# Fitting an antibody to a mannose transporter subunit

How does an antibody grip a surface that is both greasy and charged? This site, on the PTS system mannose-specific EIIAB component from Eubacteriales, offered nonpolar helical side chains beside several carboxylates and two lysines. Covering the former sheds water profitably, while burying the latter without partners is costly.

The target: MIGVLITGHGSFATGMMSASKLIVGPRENYLGVDFLESDNVDTLSHKLRQAMESLGDQILVLVDLAGGSPFKTAVTLKNEFSNKKIEVVSGLNLPMLTSVLLGEKETMEEYVQDAMEMGAVGIKQFKKKPKPQPAAAEDGI

The starting antibody Fv: VH: QVQLVQSGAEVKKPGASVKVSCKASGYNFRFYYMHWVRQAPGQGLEWMGYIMALFLGEKYNEKFKGKATMTSDTSASTAYMELSSLRSDDTAVYYCARLSKKRRNFAYWGQGTTVTVSS VL: DIVMTQSPSTLSASVGDRVTITCKASQSISKYLAWYQQKPGKAPKLLISDASSLQSGVPSRFSGSGSGTEFTLTISSLQPDDFATYFCQQAKVSPATFGQGTKLEIK

Co-folded model of the target and the binder:
């Protein structure tokens, strides 16, 4: 079972954990690290390192924004841990998170592929679908 | 035990629509993708797409966009696939299928629904 | 899309024969290949996952091997129940794609 680590700005990580526990229940090897107003890159890095040390040898890190300090810090730490397989995916939403938490995949590559796919297909705009119009009859075209 | 039970065979005229159902049991329906696969007479298998009820996640094989519409009813643990503007080359057996929990293999299949489109 | 090509398309054999079916992928799929058996009027049945992992309840005369782009399904001693159509499927990327099938017939 891979470790799952959420990080992001403010209470993003703990908020996402709260939502996931409501929807799919608790999960082992699952932590969140917030980047709070009281944090800087050094304190964030310390918190993330401690979380990664407790999550075993394979960790999927799920992050709010690709351009932010949580993402950059996670990538830096991925490179620091030569003895772990760490992957970092941004743009976390609940479809992505629930797919990862419910999954029992065997490889990190499968987890990353499923996370990215479900995160994307879970984004919907409400639209009233137009009724399909009958195609012209094959014989009459 | 995971079971997928599909609606019965359909005979339709060109231009009509058909809605195939797939009732699931033995697992939490809303947490799994339901896939649809077709097999034209004497042909191989074609993946059509999937739906996942939890967040209305859906994906279509480009070949079937505009032809197929996949929906679900979580309270009935049932997935649906509607085919519109039927043509004779839509004649096929349509299967619902679910992946295994660990792999992207289709471990569970419905019995298939034969749709025949004839003038 | 990853194209899956099976050979042969049709195979005639007798009970007791050893048969081999091959499947080629248009690009590497690592070990992520499945084999299915389908009898007329029935849904496909999963036989093998991850190229070589036999599903529960599948007879041990079935075996699979390969990785990357080339894979084989072997039936070591054909039984009457084994005459069917066999499909491979790549399970690495979406969309899932299947080989065209190999029909195994009684000689």
């Amino acid at each position: 079972m891979i470790g799952v680590l959420i990080t992001g700005h403010g209470s993003f990580a703990t908020g996402m954990m709260s939502a996931s526990k409501l929807i799919v229940g608790p999960r082992e090897n699952y932590l969140g690290v917030d980047f709070l107003e009281s944090d800087n890159v050094d304190t964030l890095s310390h918190k993330l390192r401690q979380a990664m040390e407790s999550l075993g040898d394979q960790i999927l890190v799920l992050v709010d924004l690709a351009g932010g300090s949580p993402f950059k810090t996670a990538v830096t730490l991925k490179n620091e841990f030569s003895n772990k397989k760490i992957e970092v995916v941004s743009g976390l939403n609940l479809p992505m998170l629930t797919s990862v938490l419910l999954g029992e995949k065997e490889t990190m590559e499968e987890y990353v592929q499923d996370a990215m796919e479900m995160g994307a297909v879970g984004i919907k705009q409400f639209k009233k679908k137009p009724k399909p119009q009958p195609a012209a009859a094959e014989d009459g075209i | 035990q995971v079971q997928l039970v599909q609606s019965g065979a359909e005979v339709k005229k060109p231009g009509a629509s058909v809605k195939v159902s797939c009732k699931a049991s033995g697992y939490n329906f809303r947490f799994y993708y339901m896939h649809w696969v077709r097999q034209a007479p004497g042909q191989g298998l074609e993946w059509m797409g999937y739906i996942m009820a939890l967040f209305l996640g859906e994906k279509y094989n480009e070949k079937f966009k505009g032809k197929a519409t996949m929906t679900s009813d979580t309270s009935a643990s049932t997935a649906y696939m509607e085919l519109s503007s039927l043509r004779s080359d839509d004649t096929a057996v349509y299967y619902c299928a679910r992946l295994s929990k660990k792999r992207r293999n289709f471990a569970y299949w419905g019995q298939g629904t034969t749709v025949t489109v004839s003038s | 899309d990853i194209v899956m090509t099976q050979s042969p398309s049709t195979l005639s054999a007798s009970v007791g024969d050893r048969v081999t079916i091959t499947c080629k992928a248009s690009q590497s799929i690592s070990k992520y290949l499945a084999w299915y058996q389908q009898k007329p009027g029935k849904a496909p049945k999963l036989l093998i996952s991850d190229a070589s992992s036999l599903q529960s309840g599948v007879p041990s005369r079935f075996s699979g091997s390969g990785s990357g782009t080339e894979f084989t399904l072997t039936i070591s001693s054909l039984q009457p129940d084994d005459f069917a159509t066999y499909f491979c499927q790549q399970a690495k990327v979406s969309p899932a794609t299947f080989g065209q099938g190999t029909k195994l017939e009684i000689k």

Every structure and binding effect here was computed, not measured. Numbering runs sequentially along each chain. Antibody residues are marked heavy or light, and all others are the target's. Each candidate was built on the best design so far, the template.

## Candidate 1

We begin with heavy G57->I / heavy R103->K, predicted to bind less well than the template. The glycine had grazed V121 and K124, and the arginine had formed a salt bridge with E106. No reliable pose emerged, so we cannot assign blame.

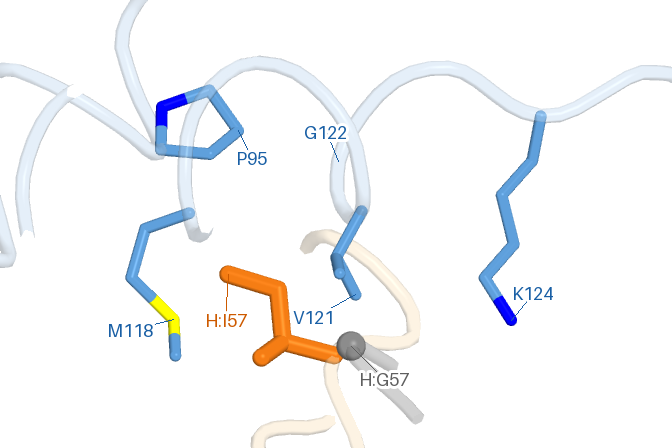
Heavy G57->I near V121 and K124, with the old residue gray, the new orange and the target's blue. Here and below, any dashes link polar atoms that lie close in one sampled model; the text follows the consensus of the predictions, so the two can differ.

## Candidate 2

Relative to the template, heavy R103->H left the modelled association about the same. Histidine still lay against E106 but lost the salt bridge, suggesting that this charge pair contributed little. The template stayed.

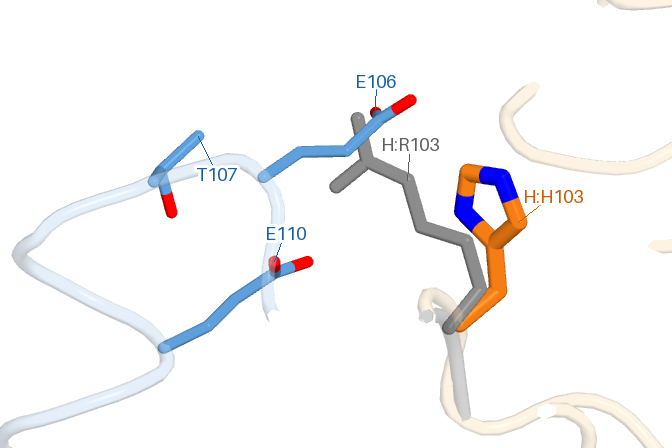
Heavy R103->H beside E106, T107 and E110.

## Candidate 3

Now consider heavy F55->Y / heavy K59->N, which weakened predicted affinity. The phenylalanine had rested on P95 and M118, while the lysine paired with E117. Burying a hydroxyl or removing the charge could have hurt, but there was no trustworthy pose to inspect.

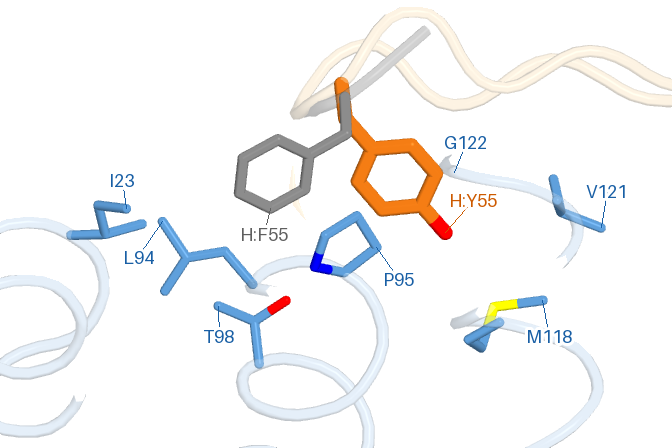
Heavy F55->Y among P95, T98, M118 and G122.

## Candidate 4

When heavy M52->R / heavy R104->N was introduced, the computed complex was weaker, its geometry uncertain. The methionine had brushed M118; the original arginine had hydrogen-bonded to Q113 and paired with D114. Either a charge beside nonpolar surface or the lost pairing might explain this.

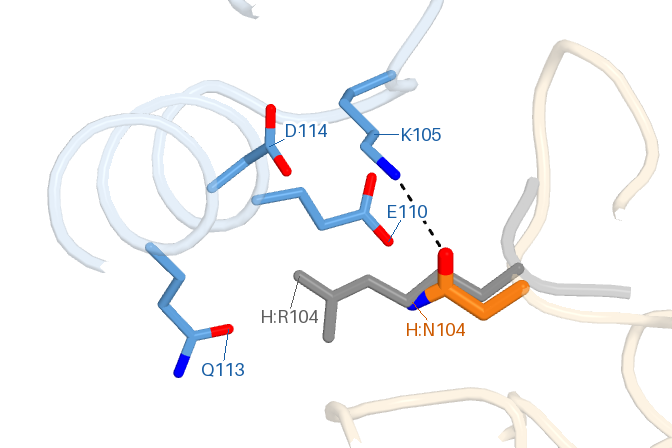
Heavy R104->N near Q113 and D114.

## Candidate 5

Heavy N105->D / light D50->K was predicted to improve binding. Light D50 had faced E106, acid against acid, and lysine turned that into a salt bridge. Heavy R103 gave up its own bridge to E106, and light S94 gained a hydrogen bond to E117.

Heavy position 105 made no lasting contact either way, so the charge reversal seemed the likelier cause, though it was never tested alone. Both mutations entered the template.

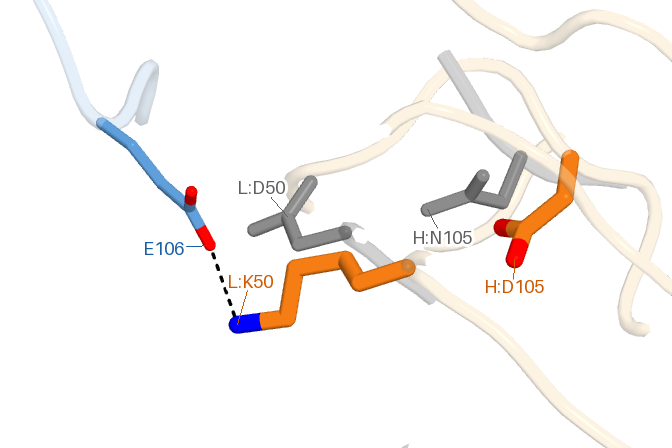
Light D50->K and heavy N105->D, with E106.

## Candidate 6

Next came light P95->S, which outperformed the template in predicted binding and was kept. Neither residue at this CDR-L3 position steadily touched the target, so the contacts leave the gain unexplained.

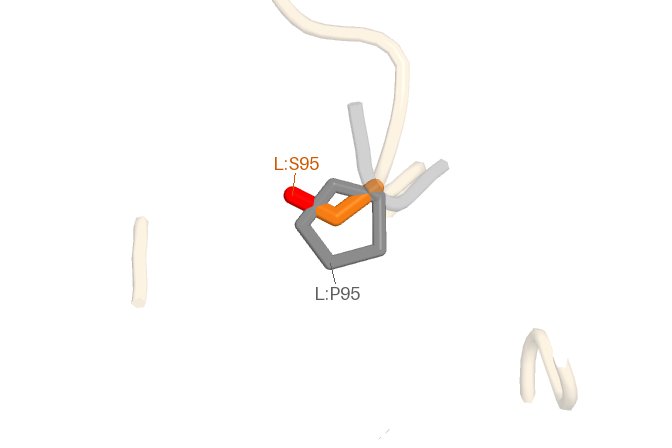
Light P95->S, with no target residue close enough to draw.

## Candidate 7

Compared with the template, heavy R30->V greatly weakened the modelled association. This CDR-H1 arginine had hydrogen-bonded to the backbone of I23, which valine's side chain cannot do. Heavy Y50 also lost its packing against M118, so the arginine may have steadied the wider interface.

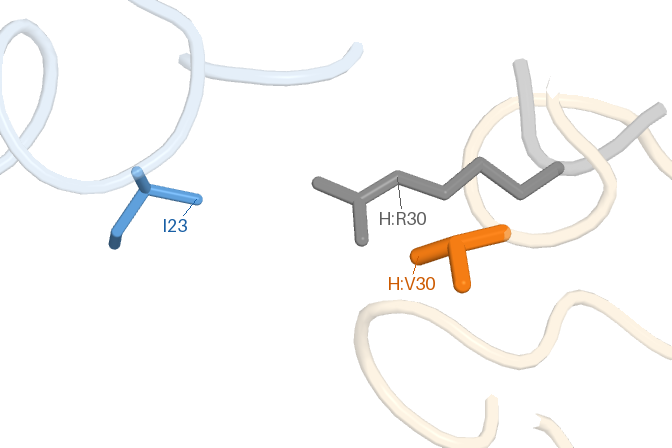
Heavy R30->V beside I23.

## Candidate 8

Take heavy F55->L, which sharply lowered predicted affinity and left no dependable pose. The CDR-H2 ring had covered P95, M118 and G122. Leucine is also nonpolar, so this patch apparently needed the ring's size or flatness as well.

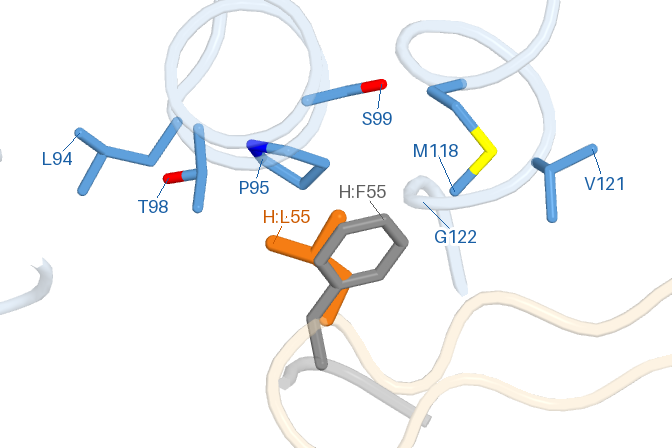
Heavy F55->L among P95, M118 and G122.

## Candidate 9

With heavy L56->D / heavy K102->D in place, the computed complex was weaker. Heavy position 56 kept its backbone hydrogen bond to K124. Heavy position 102, in CDR-H3, lost its backbone bond with E104 and its contact with E106, and now put a negative charge beside E104. Repulsion was a plausible cause.

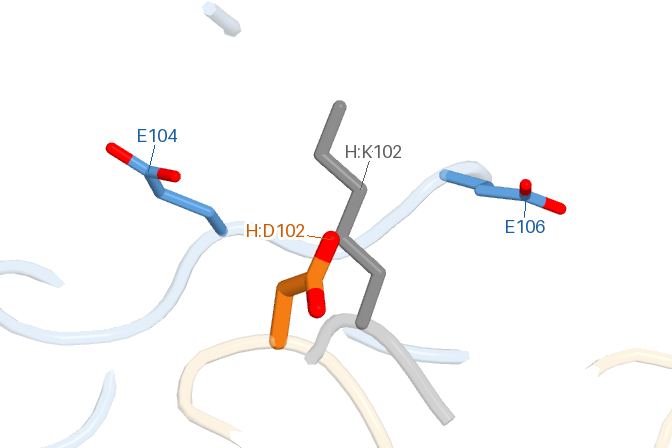
Heavy K102->D near E104 and E106.

## Candidate 10

Heavy L54->G / light Y32->N was expected to impair binding severely. The leucine had leaned on I23 and T98, the tyrosine on E110. Both replacements offered less packing surface, but no credible pose emerged, and their effects could not be separated.

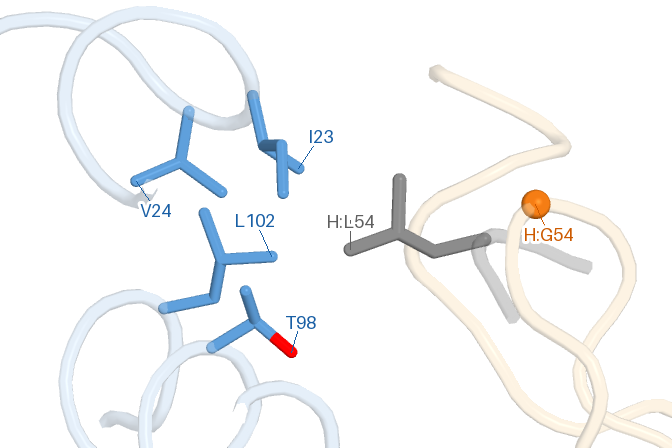
Heavy L54->G near I23, V24, T98 and L102.

## Candidate 11

The binder carrying heavy R104->K fell short of the template in predicted binding. Lysine kept the salt bridge to D114 and avoided the like charge of K105, and light Y32 gained a hydrogen bond to E110. These contacts do not explain the loss; perhaps arginine's broader head mattered.

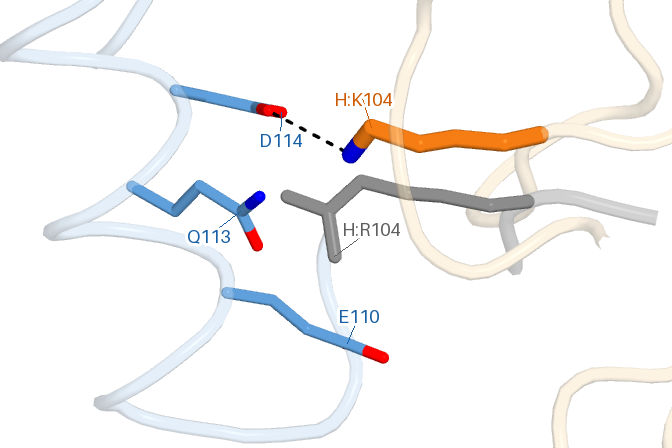
Heavy R104->K beside E110, Q113 and D114.

## Candidate 12

Against the template, heavy L56->D alone made little difference to the modelled association and was not kept. The bond to K124 survived, as it used the antibody's backbone. This pointed to heavy K102->D as the liability in candidate 9.

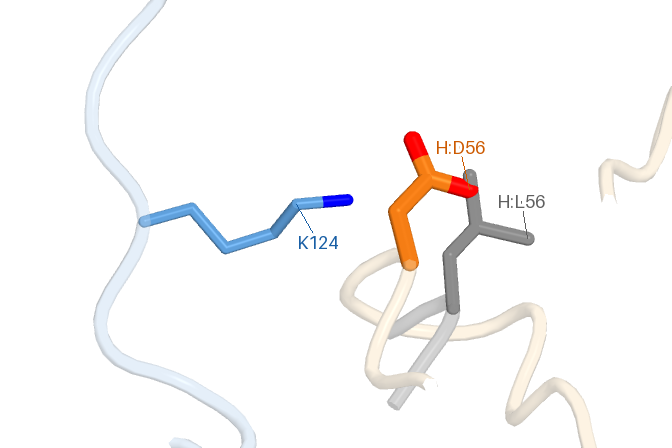
Heavy L56->D beside K124.

## Candidate 13

Turn to heavy M52->F / light Y32->K, which improved predicted affinity. In CDR-L1, lysine replaced packing against E110 with salt bridges to both E106 and E110. The phenylalanine lightly touched S99, L102 and M118, where methionine had only grazed L102. Heavy R104 also ceased to sit near K105. Better charge pairing and fuller packing may each have helped, and both mutations were carried forward.

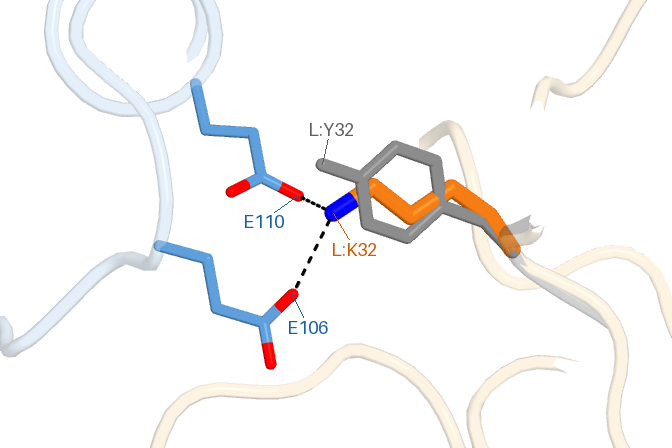
Light Y32->K near E106 and E110, with the old binder laid onto the new pose.

## Candidate 14

When heavy Y50->V / light K32->N went in, the predicted complex was far weaker and could not be placed reliably. The tyrosine had hydrogen-bonded to E117 and rested on M118; the lysine had bridged E106 and E110. Valine lacks the ring and hydroxyl, asparagine the charge, and either loss could have mattered.

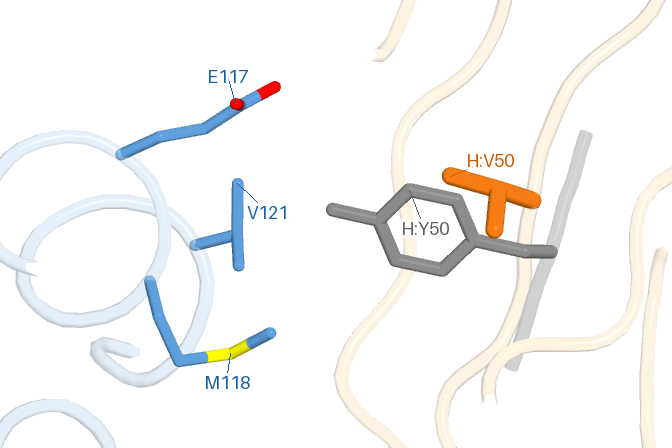
Heavy Y50->V near E117, M118 and V121.

## Candidate 15

Heavy Y33->P improved binding, by prediction, and joined the template. The CDR-H1 tyrosine had touched M118, whereas proline made no stable contact. Heavy K101 gained packing against E104, but heavy L54 left I23 and T98, and heavy R104 lost a hydrogen bond to Q113. The contacts hardly explain the gain, though proline may have favored a useful loop shape.

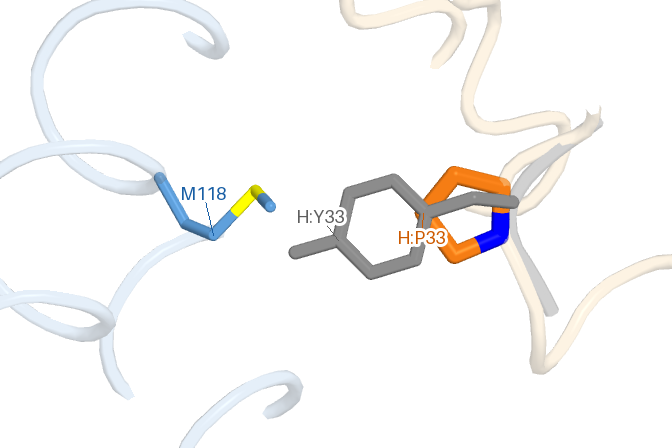
Heavy Y33->P beside M118.

## Candidate 16

The binder with heavy F55->N / heavy K102->Y fell far below the template in predicted binding. Asparagine held P95 but lost M118 and G122, while tyrosine still lay against E104. The pose shifted: heavy F31 lost its packing with V24, and heavy K101 with E104, although heavy R104 regained its bond to Q113. Losing the ring was the likelier cause, given candidate 8, but was not isolated here.

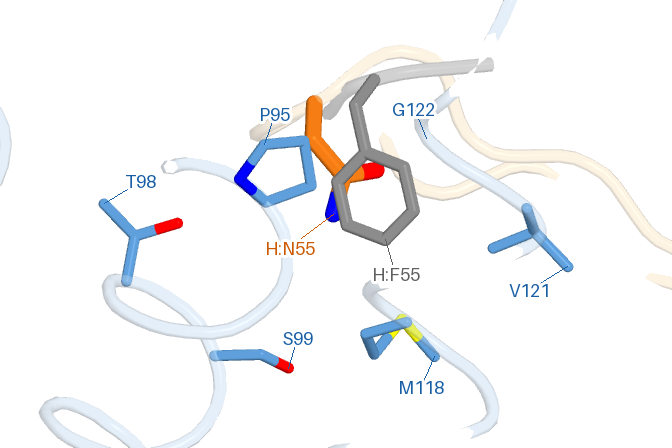
Heavy F55->N among P95, M118 and G122.

## The design and its lessons

Candidate 15 was the best overall, predicted to bind far better than the start. It carried heavy Y33->P / heavy M52->F / heavy N105->D / light Y32->K / light D50->K / light P95->S.

Its sequence: VH: QVQLVQSGAEVKKPGASVKVSCKASGYNFRFYPMHWVRQAPGQGLEWMGYIFALFLGEKYNEKFKGKATMTSDTSASTAYMELSSLRSDDTAVYYCARLSKKRRDFAYWGQGTTVTVSS VL: DIVMTQSPSTLSASVGDRVTITCKASQSISKKLAWYQQKPGKAPKLLISKASSLQSGVPSRFSGSGSGTEFTLTISSLQPDDFATYFCQQAKVSSATFGQGTKLEIK

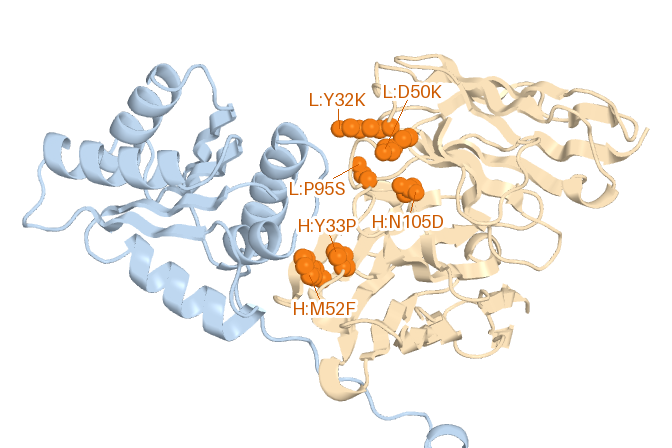
The whole final complex, target pale blue and binder pale orange, with side chains changed from the start as orange spheres.

So what did this target want? First, the predictions favored aromatic cover for its helices: heavy F55 over P95, M118 and G122, heavy F52 and heavy Y50 on M118, and heavy F31 on V24 and L102.

Second, they favored positive charges facing its acids: light K50 at E106, light K32 at E110, heavy K101 at E104 and heavy K59 at E117. Conversely, heavy E58 met K124. Hydrogen bonds completed the interface, from heavy R30 to the I23 backbone and from heavy Y50 and light S94 to E117.

Heavy positions 56 and 103 tolerated aspartate and histidine, respectively. The predictions argued against placing acids beside E104 or E106, replacing heavy F55, removing the hydrogen bond of heavy R30, or assuming that lysine could stand in for heavy R104.